Interviewer: What is the target, and where does the binder sit?

Designer: It is a DUF1330 domain-containing protein from the Terrabacteria group. The binder, a 123-residue nanobody, sits where a target helix runs beside a beta sheet. All structures and binding effects here are inferred by computation, not observed.

Interviewer: The target sequence is: MTIYALNLFDIADRDEYLAYSKRSPAEVGKHGGRVVALGQFNDSITGDIEPRKVLILVEWDSREAFDSYRDDPELADLHAHRENGSSSYIWHLFDRLDDLRPLLKIQ

The starting nanobody is: EVQLVESGGGLVKPGGSLRLSCAASGPVLSNFLMAWFRQAPGKEREFVSAITRDGSTNYADSVKGRFTISRDNAKNSLYLQMNSLRAEDTAVYYCAASHVDVLSLLEYYYAYWGQGTLVTVSS

Computed backbone of the complex, before any changes:
């Protein structure tokens, strides 16, 4: 089942995050993912969490695809670059829906 | 693994037109943002144009209004229609594919590259 992975974070070390971002699109792709949105913080309208400056939305072919990327021991150095280059990191997974019927219980 | 092969390059006079093609083998091109880059002799490779999975496009200022990028997902192909060609358009043209479906100039976002096709614009 296709999923979305929401990434909201701040850049804490630009050189470390650049090192991650130069390599991560290809490794995401090898594991069955693709980046579908990039955003820069504009404004906070409402919310009960501290806003983050960067939005990245990744579409993964499946939960297993995401897990394989996250847990690949050959990517340990790459994940270290992400962790060192970012702060206040939110990483949430969502099932892709065609519409809201599953959430609204409409038959 | 995506394999990309460009064709349609050649010699053309200033003011002429060419249409470049990029055929893919392997995974379906509809899963990628596609782009054209070019490299003139002795220069850095530069962005020409990109098209998202949904058909949104971007063009380098130097080609805007003269070049048109398009894709045909049924034929697993990408195209670049080049009109009003100028001497400064002389370059090897590369097809590229990205797992980042956001319009970008950044070469390192592109995971797959063709070998290139030469376009020469000369009197």
């Amino acid at each position: 089942m296709t999923i979305y992975a929401l990434n909201l974070f701040d850049i804490a070390d630009r050189d470390e995050y650049l090192a991650y971002s130069k390599r991560s699109p290809a490794e995401v792709g090898k594991h069955g993912g693709r980046v579908v949105a990039l955003g820069q913080f504009n404004d906070s309208i409402t919310g009960d969490i501290e806003p983050r400056k960067v939005l990245i939305l990744v579409e993964w072919d499946s939960r297993e695809a995401f897990d394989s990327y996250r847990d690949d021991p050959e990517l340990a150095d790459l994940h270290a670059h992400r962790e060192n280059g970012s702060s206040s990191y939110i990483w949430h997974l969502f099932d892709r829906l065609d519409d809201l019927r599953p959430l609204l219980k409409i038959q | 693994e995506v394999q990309l092969v460009e064709s349609g390059g050649g010699l053309v006079k200033p003011g002429g037109s060419l249409r470049l093609s990029c055929a893919a083998s392997g995974p379906v091109l509809s899963n990628f943002l596609m782009a054209w880059f070019r490299q003139a002799p002795g220069k850095e490779r530069e962005f020409v144009s990109a098209i998202t999975r949904d058909g949104s496009t971007n063009y380098a200022d130097s080609v805007k209004g003269r070049f048109t990028i398009s894709r045909d997902n049924a034929k697993n192909s990408l195209y670049l229609q080049m009109n009003s060609l100028r001497a400064e358009d002389t370059a090897v043209y590369y097809c590229a594919a990205s797992h980042v479906d956001v319009l970008s100039l950044l070469e390192y976002y592109y995971a797959y590259w063709g070998q290139g096709t030469l376009v020469t614009v000369s009197s």

How do they meet?

Designer: Mostly through CDR3. Numbering each chain sequentially, rather than by an antibody scheme, binder H99 and D101 form backbone hydrogen bonds with target V35. Binder V100, V102 and Y109 cover a nonpolar patch of target P25, V35, A37 and L38. From CDR2, R53 forms a salt bridge with target E59.

Interviewer: With the start as the current lead, what is the net effect of Y108V?

Designer: A large predicted loss in binding. This CDR3 tyrosine lies against S21 and K22 on the target helix, and the mutant has no reliable bound model. Valine may be too short to reach them.

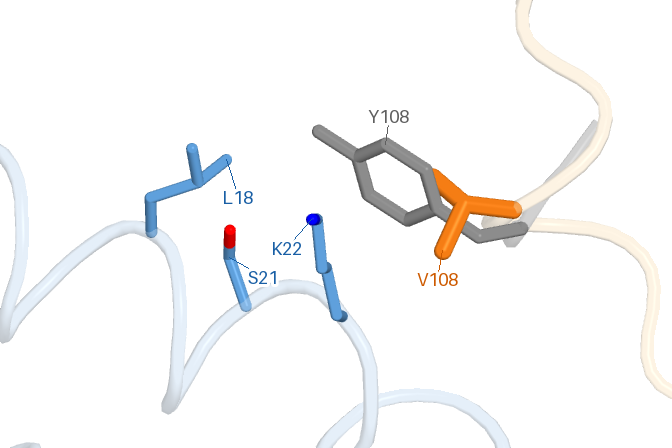
Y108V near target L18, S21 and K22, with the old side chain gray, the new one orange and target residues blue. Here and below, any dashes link polar atoms that lie close in one sampled model; a bond that most other predictions lack is treated as absent in the text.

Interviewer: True or false: Y108R binds about as well as the current lead?

Designer: False; predicted binding is far worse, again without a dependable placement. Arginine has length, but it lacks the aromatic ring and may be repelled by target K22. The tyrosine stays.

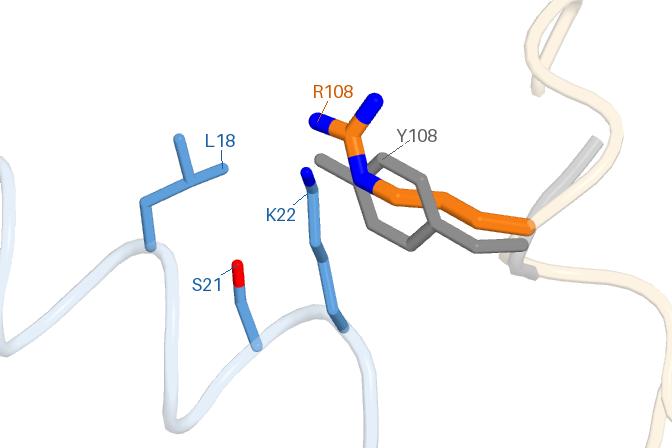
Y108R laid onto the earlier design's pose, with target L18, S21 and K22.

Interviewer: Suppose we introduce L106W/A111V, both in CDR3. What happens?

Designer: Predicted binding increases greatly, and this becomes the current lead. Binder L106 has no consistent contact, whereas the broad tryptophan ring reaches target L18 and S21. Binder A111 only grazes target A26, while valine rests on both P25 and A26. Binder Y108 gives up target S21. Fuller coverage of the helix probably helps, though this mutant cannot apportion the credit.

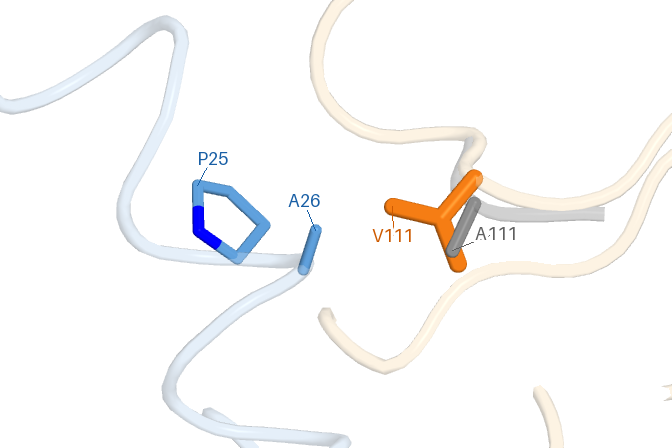
A111V with target P25 and A26.

Interviewer: Imagine the current lead with H99R/L105D. How does affinity compare?

Designer: It is predicted to be far lower. In the lead, binder H99 rests against target G29, while L105, also in CDR3, has no regular partner. The mutant cannot be placed with confidence. Arginine may fit poorly where a flat ring lies over glycine, but either change could be responsible.

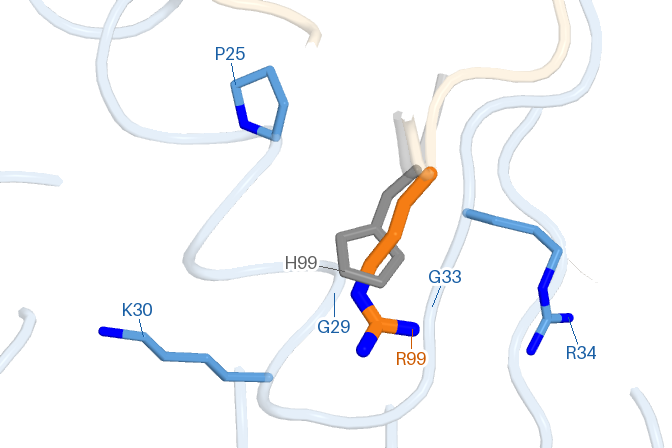
H99R with target P25, G29, K30, G33 and R34.

Interviewer: What is the net effect of H99R/V111N?

Designer: A large computed loss, with no trustworthy bound arrangement. Besides replacing the histidine over target G29, it puts a polar amide where valine meets target P25 and A26. Suspicion falls on H99R, shared with the previous mutant, although neither isolates it.

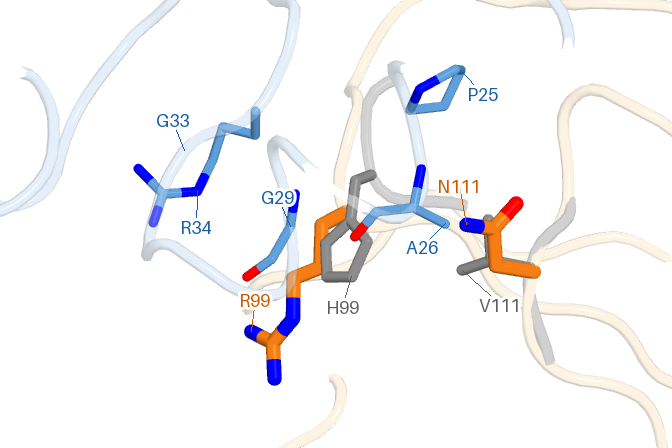
H99R/V111N laid onto the earlier design's pose, with target P25, A26, G29, G33 and R34.

Interviewer: N31R/L105D binds about as well as the current lead. True or false?

Designer: False; it is predicted to bind better, and both changes carry forward. In CDR1, N31 only brushes target R34. Arginine forms a salt bridge with target D61, despite approaching the positive R34. Binder position 105 has no lasting contact before or after. The bridge is a plausible cause, though unproven. Since D105 is tolerated here, H99R looks more responsible for the earlier losses.

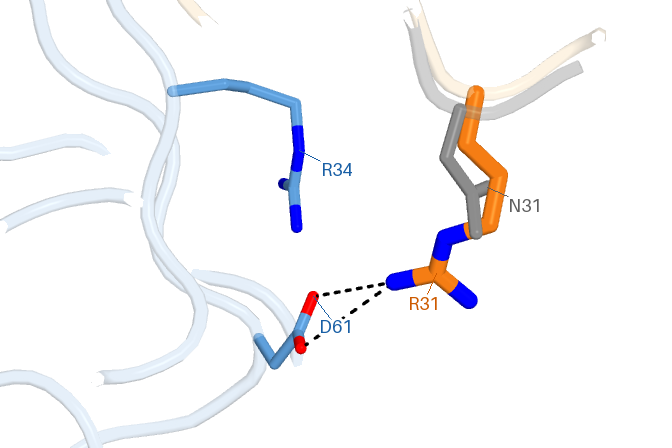
N31R with target R34 and D61.

Interviewer: What happens if we introduce R31L/V100M?

Designer: Modelled binding decreases. Leucine cannot keep the bridge to target D61. Methionine still touches target P25 and V35, and binder V102 gains target V36, but binder H99 loses its backbone bond and V111 loses target P25. The longer side chain may displace the loop, though the missing bridge could matter too.

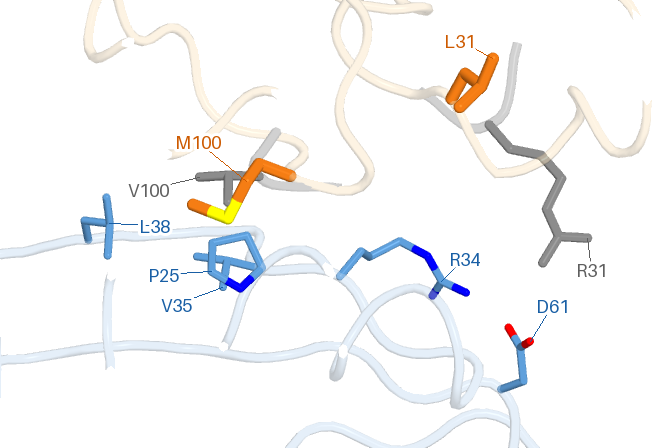
R31L/V100M with target P25, R34, V35, L38 and D61.

Interviewer: Picture a version differing only by H99Y/V111N. How does its affinity compare?

Designer: Lower than the current lead's, by prediction. Tyrosine keeps the histidine's contact with target G29 and the backbone bond to V35, and adds A26. Asparagine keeps target A26 but loses P25. A polar amide probably suits that nonpolar surface poorly, but the two effects are not separated.

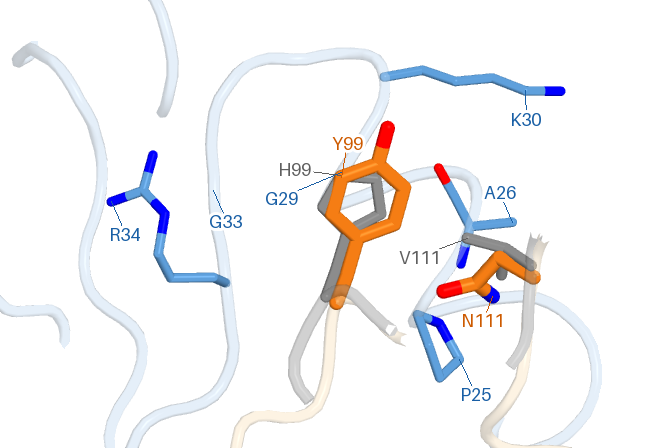
H99Y/V111N with target P25, A26, G29, K30, G33 and R34.

Interviewer: What is the net effect of H99G alone?

Designer: A large predicted loss. The backbone bond to target V35 survives, but the packing against G29 disappears with the ring. So the side chain appears to matter in its own right: a target glycine leaves an exposed spot that a ring can cover. Glycine in the binder may also loosen the loop.

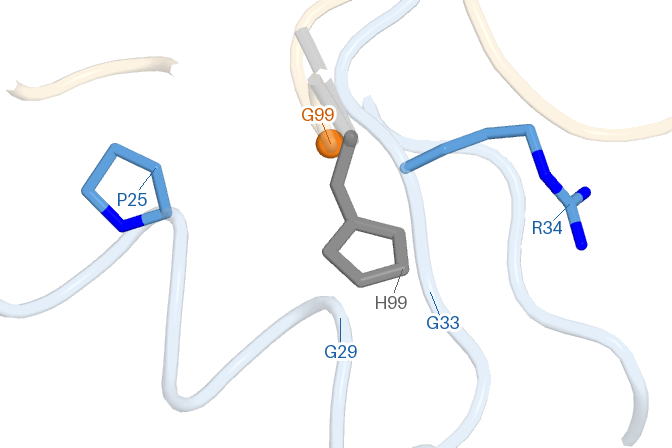
H99G with target P25, G29, G33 and R34.

Interviewer: True or false: V100K/D101V and the current lead bind about equally?

Designer: False; the mutant is expected to bind far worse and has no convincing docked position. In the lead, binder V100 nestles against target P25 and V35, while D101 bonds to the V35 backbone. Burying lysine's charge there is probably costly, and replacing the aspartate could alter the loop's shape.

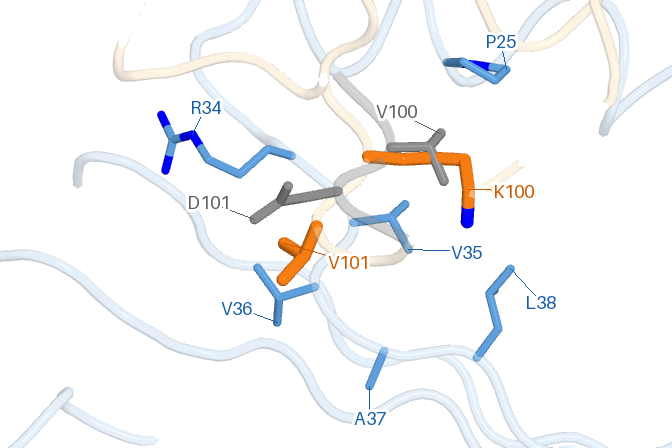
V100K/D101V laid onto the earlier design's pose, with target P25, R34, V35, V36, A37 and L38.

Interviewer: Suppose we restore alanine with V111A. What happens?

Designer: Predicted binding stays about the same, and the current lead keeps valine. Alanine touches target A26 but not P25, so that extra contact seems to be worth little. This suggests that L106W supplies most of the gain from L106W/A111V.

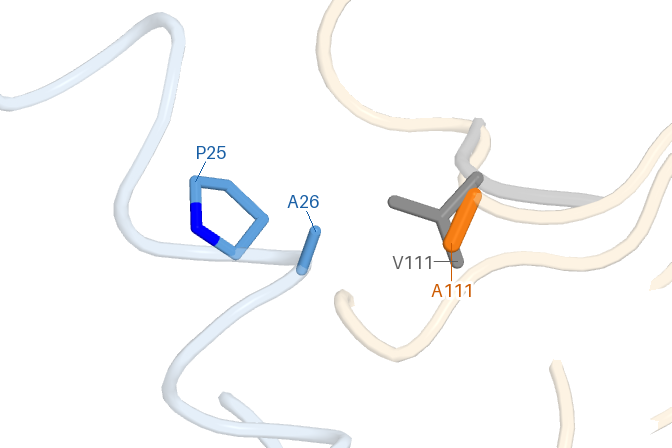
V111A with target P25 and A26.

Interviewer: Imagine V100Y as the only difference. How does affinity compare?

Designer: The computed affinity is far lower. Tyrosine still meets target P25 and V35, and binder V102 picks up target V36, but binder H99 loses its backbone bond. Binder R31 also leaves the vicinity of target R34. The same bond disappears in the mutant carrying V100M, suggesting that bulk here pries the loop from the strand.

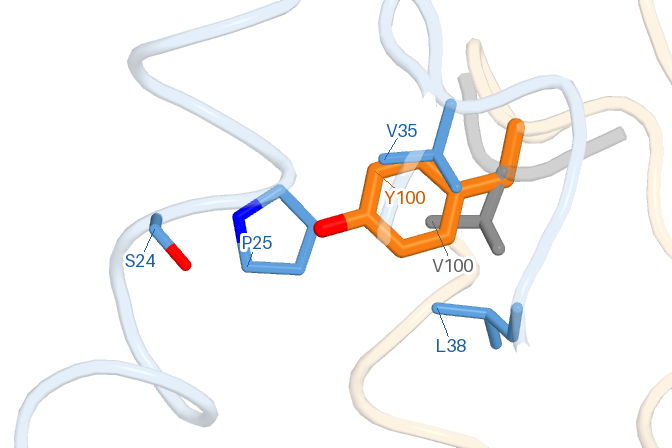
V100Y with target S24, P25, V35 and L38.

Interviewer: What is the net effect of V28P, in CDR1?

Designer: A predicted gain, making this the current lead. Neither valine nor proline has a persistent target contact, so direct contacts don't explain it. Binder R31 no longer sits close to the like-charged target R34. Proline restricts the backbone and may settle CDR1 favorably, but that is conjecture.

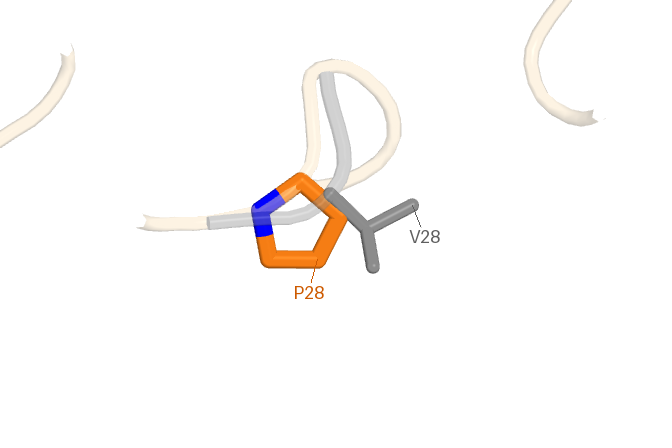
V28P, with no target residue close enough to be drawn.

Interviewer: V102F/Y108G binds about as well as the current lead. True or false?

Designer: False; modelled binding is far worse, and the mutant's placement is uncertain. In the lead, binder V102 lies on target A37 and L38, and Y108 on target K22. Phenylalanine may crowd the strand, while glycine removes the ring from the helix. Earlier changes at 108 suggest that losing tyrosine could suffice, so V102F cannot be judged separately.

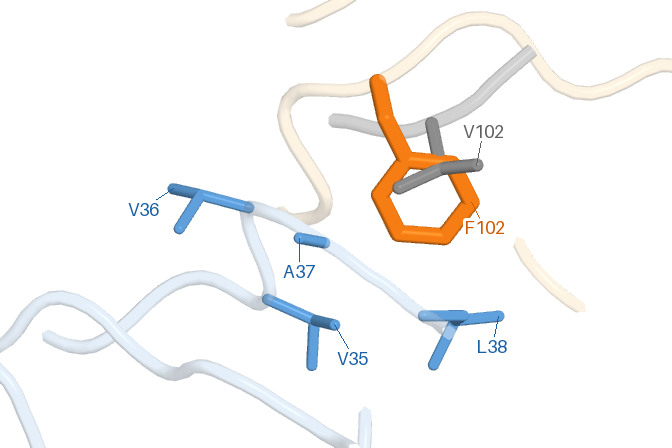
V102F with target V35, V36, A37 and L38.

Interviewer: What happens on introducing W106L/Y108H?

Designer: Binding is predicted to decrease. Leucine gives up tryptophan's hold on target L18 and S21. Histidine maintains the contact with target K22, but binder Y109 loses target P25. This fits a need for a large side chain at 106. Histidine's ring may partly substitute for tyrosine's, though its own effect is unresolved.

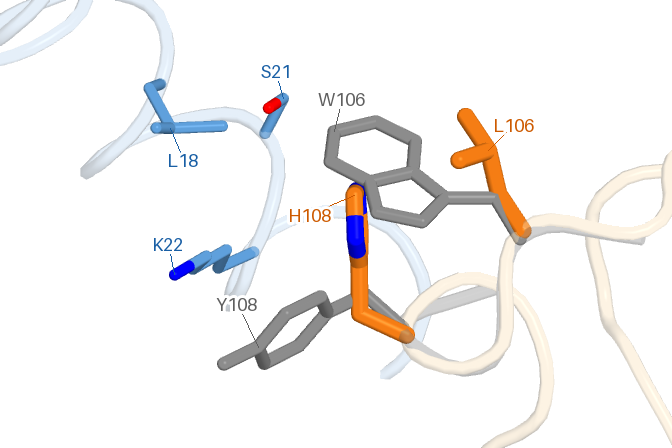
W106L/Y108H with target L18, S21 and K22.

Interviewer: Consider V111N by itself. How does affinity compare?

Designer: Predicted affinity is lower. Asparagine still touches target P25 and A26, and binder H99 gains P25, while binder W106 loses target S21. Since alanine does about as well as valine, the likely problem is a polar amide shedding water against a surface that offers little hydrogen bonding in return.

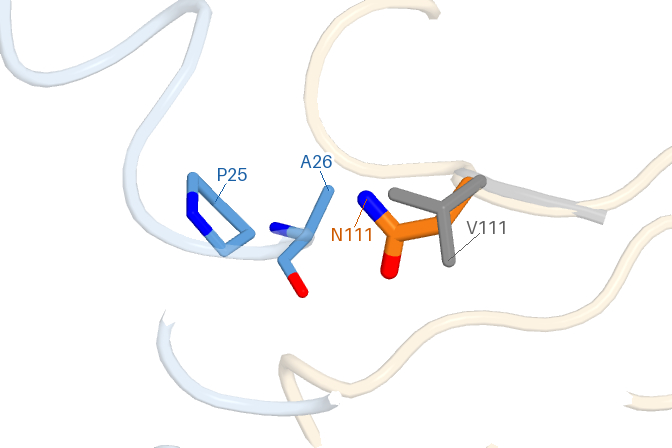
V111N with target P25 and A26.

Interviewer: What is the net effect of R31N/D101N?

Designer: A large predicted loss. Binder R31 has no stable contact in the current lead, nor does its replacement, and N101 keeps the backbone bond to target V35. The visible damage lies elsewhere: binder R53 loses its packing against target R34 and its salt bridge to E59. Either replaced charge might help organize the loops, but local contacts don't reveal which.

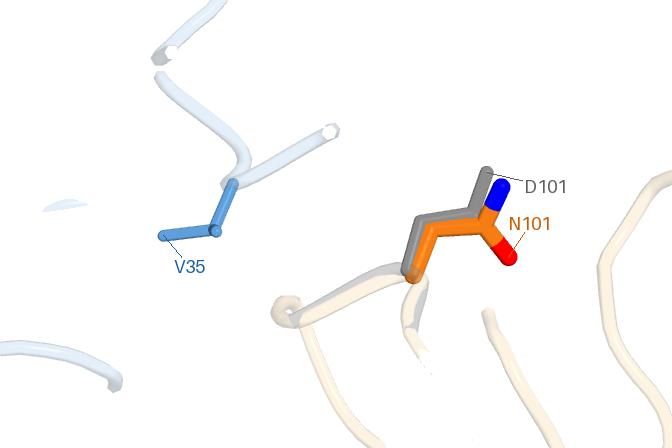
D101N with target V35.

Interviewer: Which design comes out best overall?

Designer: The one carrying V28P/N31R/L105D/L106W/A111V. It is predicted to bind far better than the start, with a confidently modelled interface.

Its sequence is: EVQLVESGGGLVKPGGSLRLSCAASGPPLSRFLMAWFRQAPGKEREFVSAITRDGSTNYADSVKGRFTISRDNAKNSLYLQMNSLRAEDTAVYYCAASHVDVLSDWEYYYVYWGQGTLVTVSS

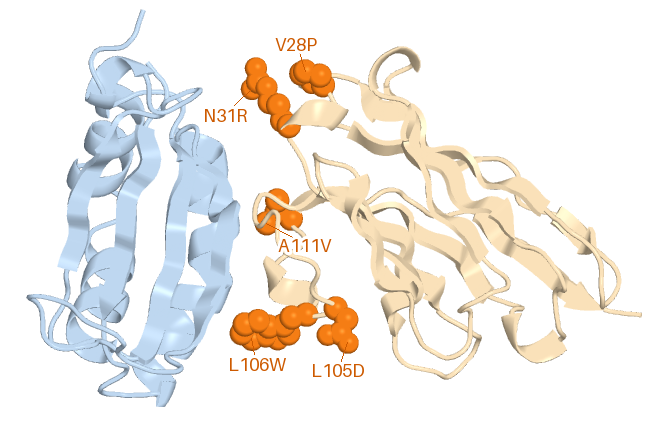
The final complex, with the target pale blue, the binder pale orange and side chains differing from the start as orange spheres.

Interviewer: What does this target want from a binder?

Designer: The predictions favor a CDR3 that pairs its backbone with target V35 through H99 and D101 while covering the adjacent helix. They favor a ring at binder position 99 over target G29, and a compact valine at 100. Binder V102 and Y109 complete the nonpolar cover, though neither is tested alone.

Along the helix, they favor binder W106 against target L18 and S21, binder Y108 against target K22, and a small nonpolar residue, alanine or valine, at 111. Outside CDR3, they favor proline at 28, and the best design retains the bridge from binder R53 to target E59.

They argue against glycine and probably arginine at 99, bulk or probably charge at 100, nonaromatic replacements at 108, and asparagine at 111. Binder D101 is safest kept, since both mutants replacing it are predicted to bind far worse, although each carries a second change.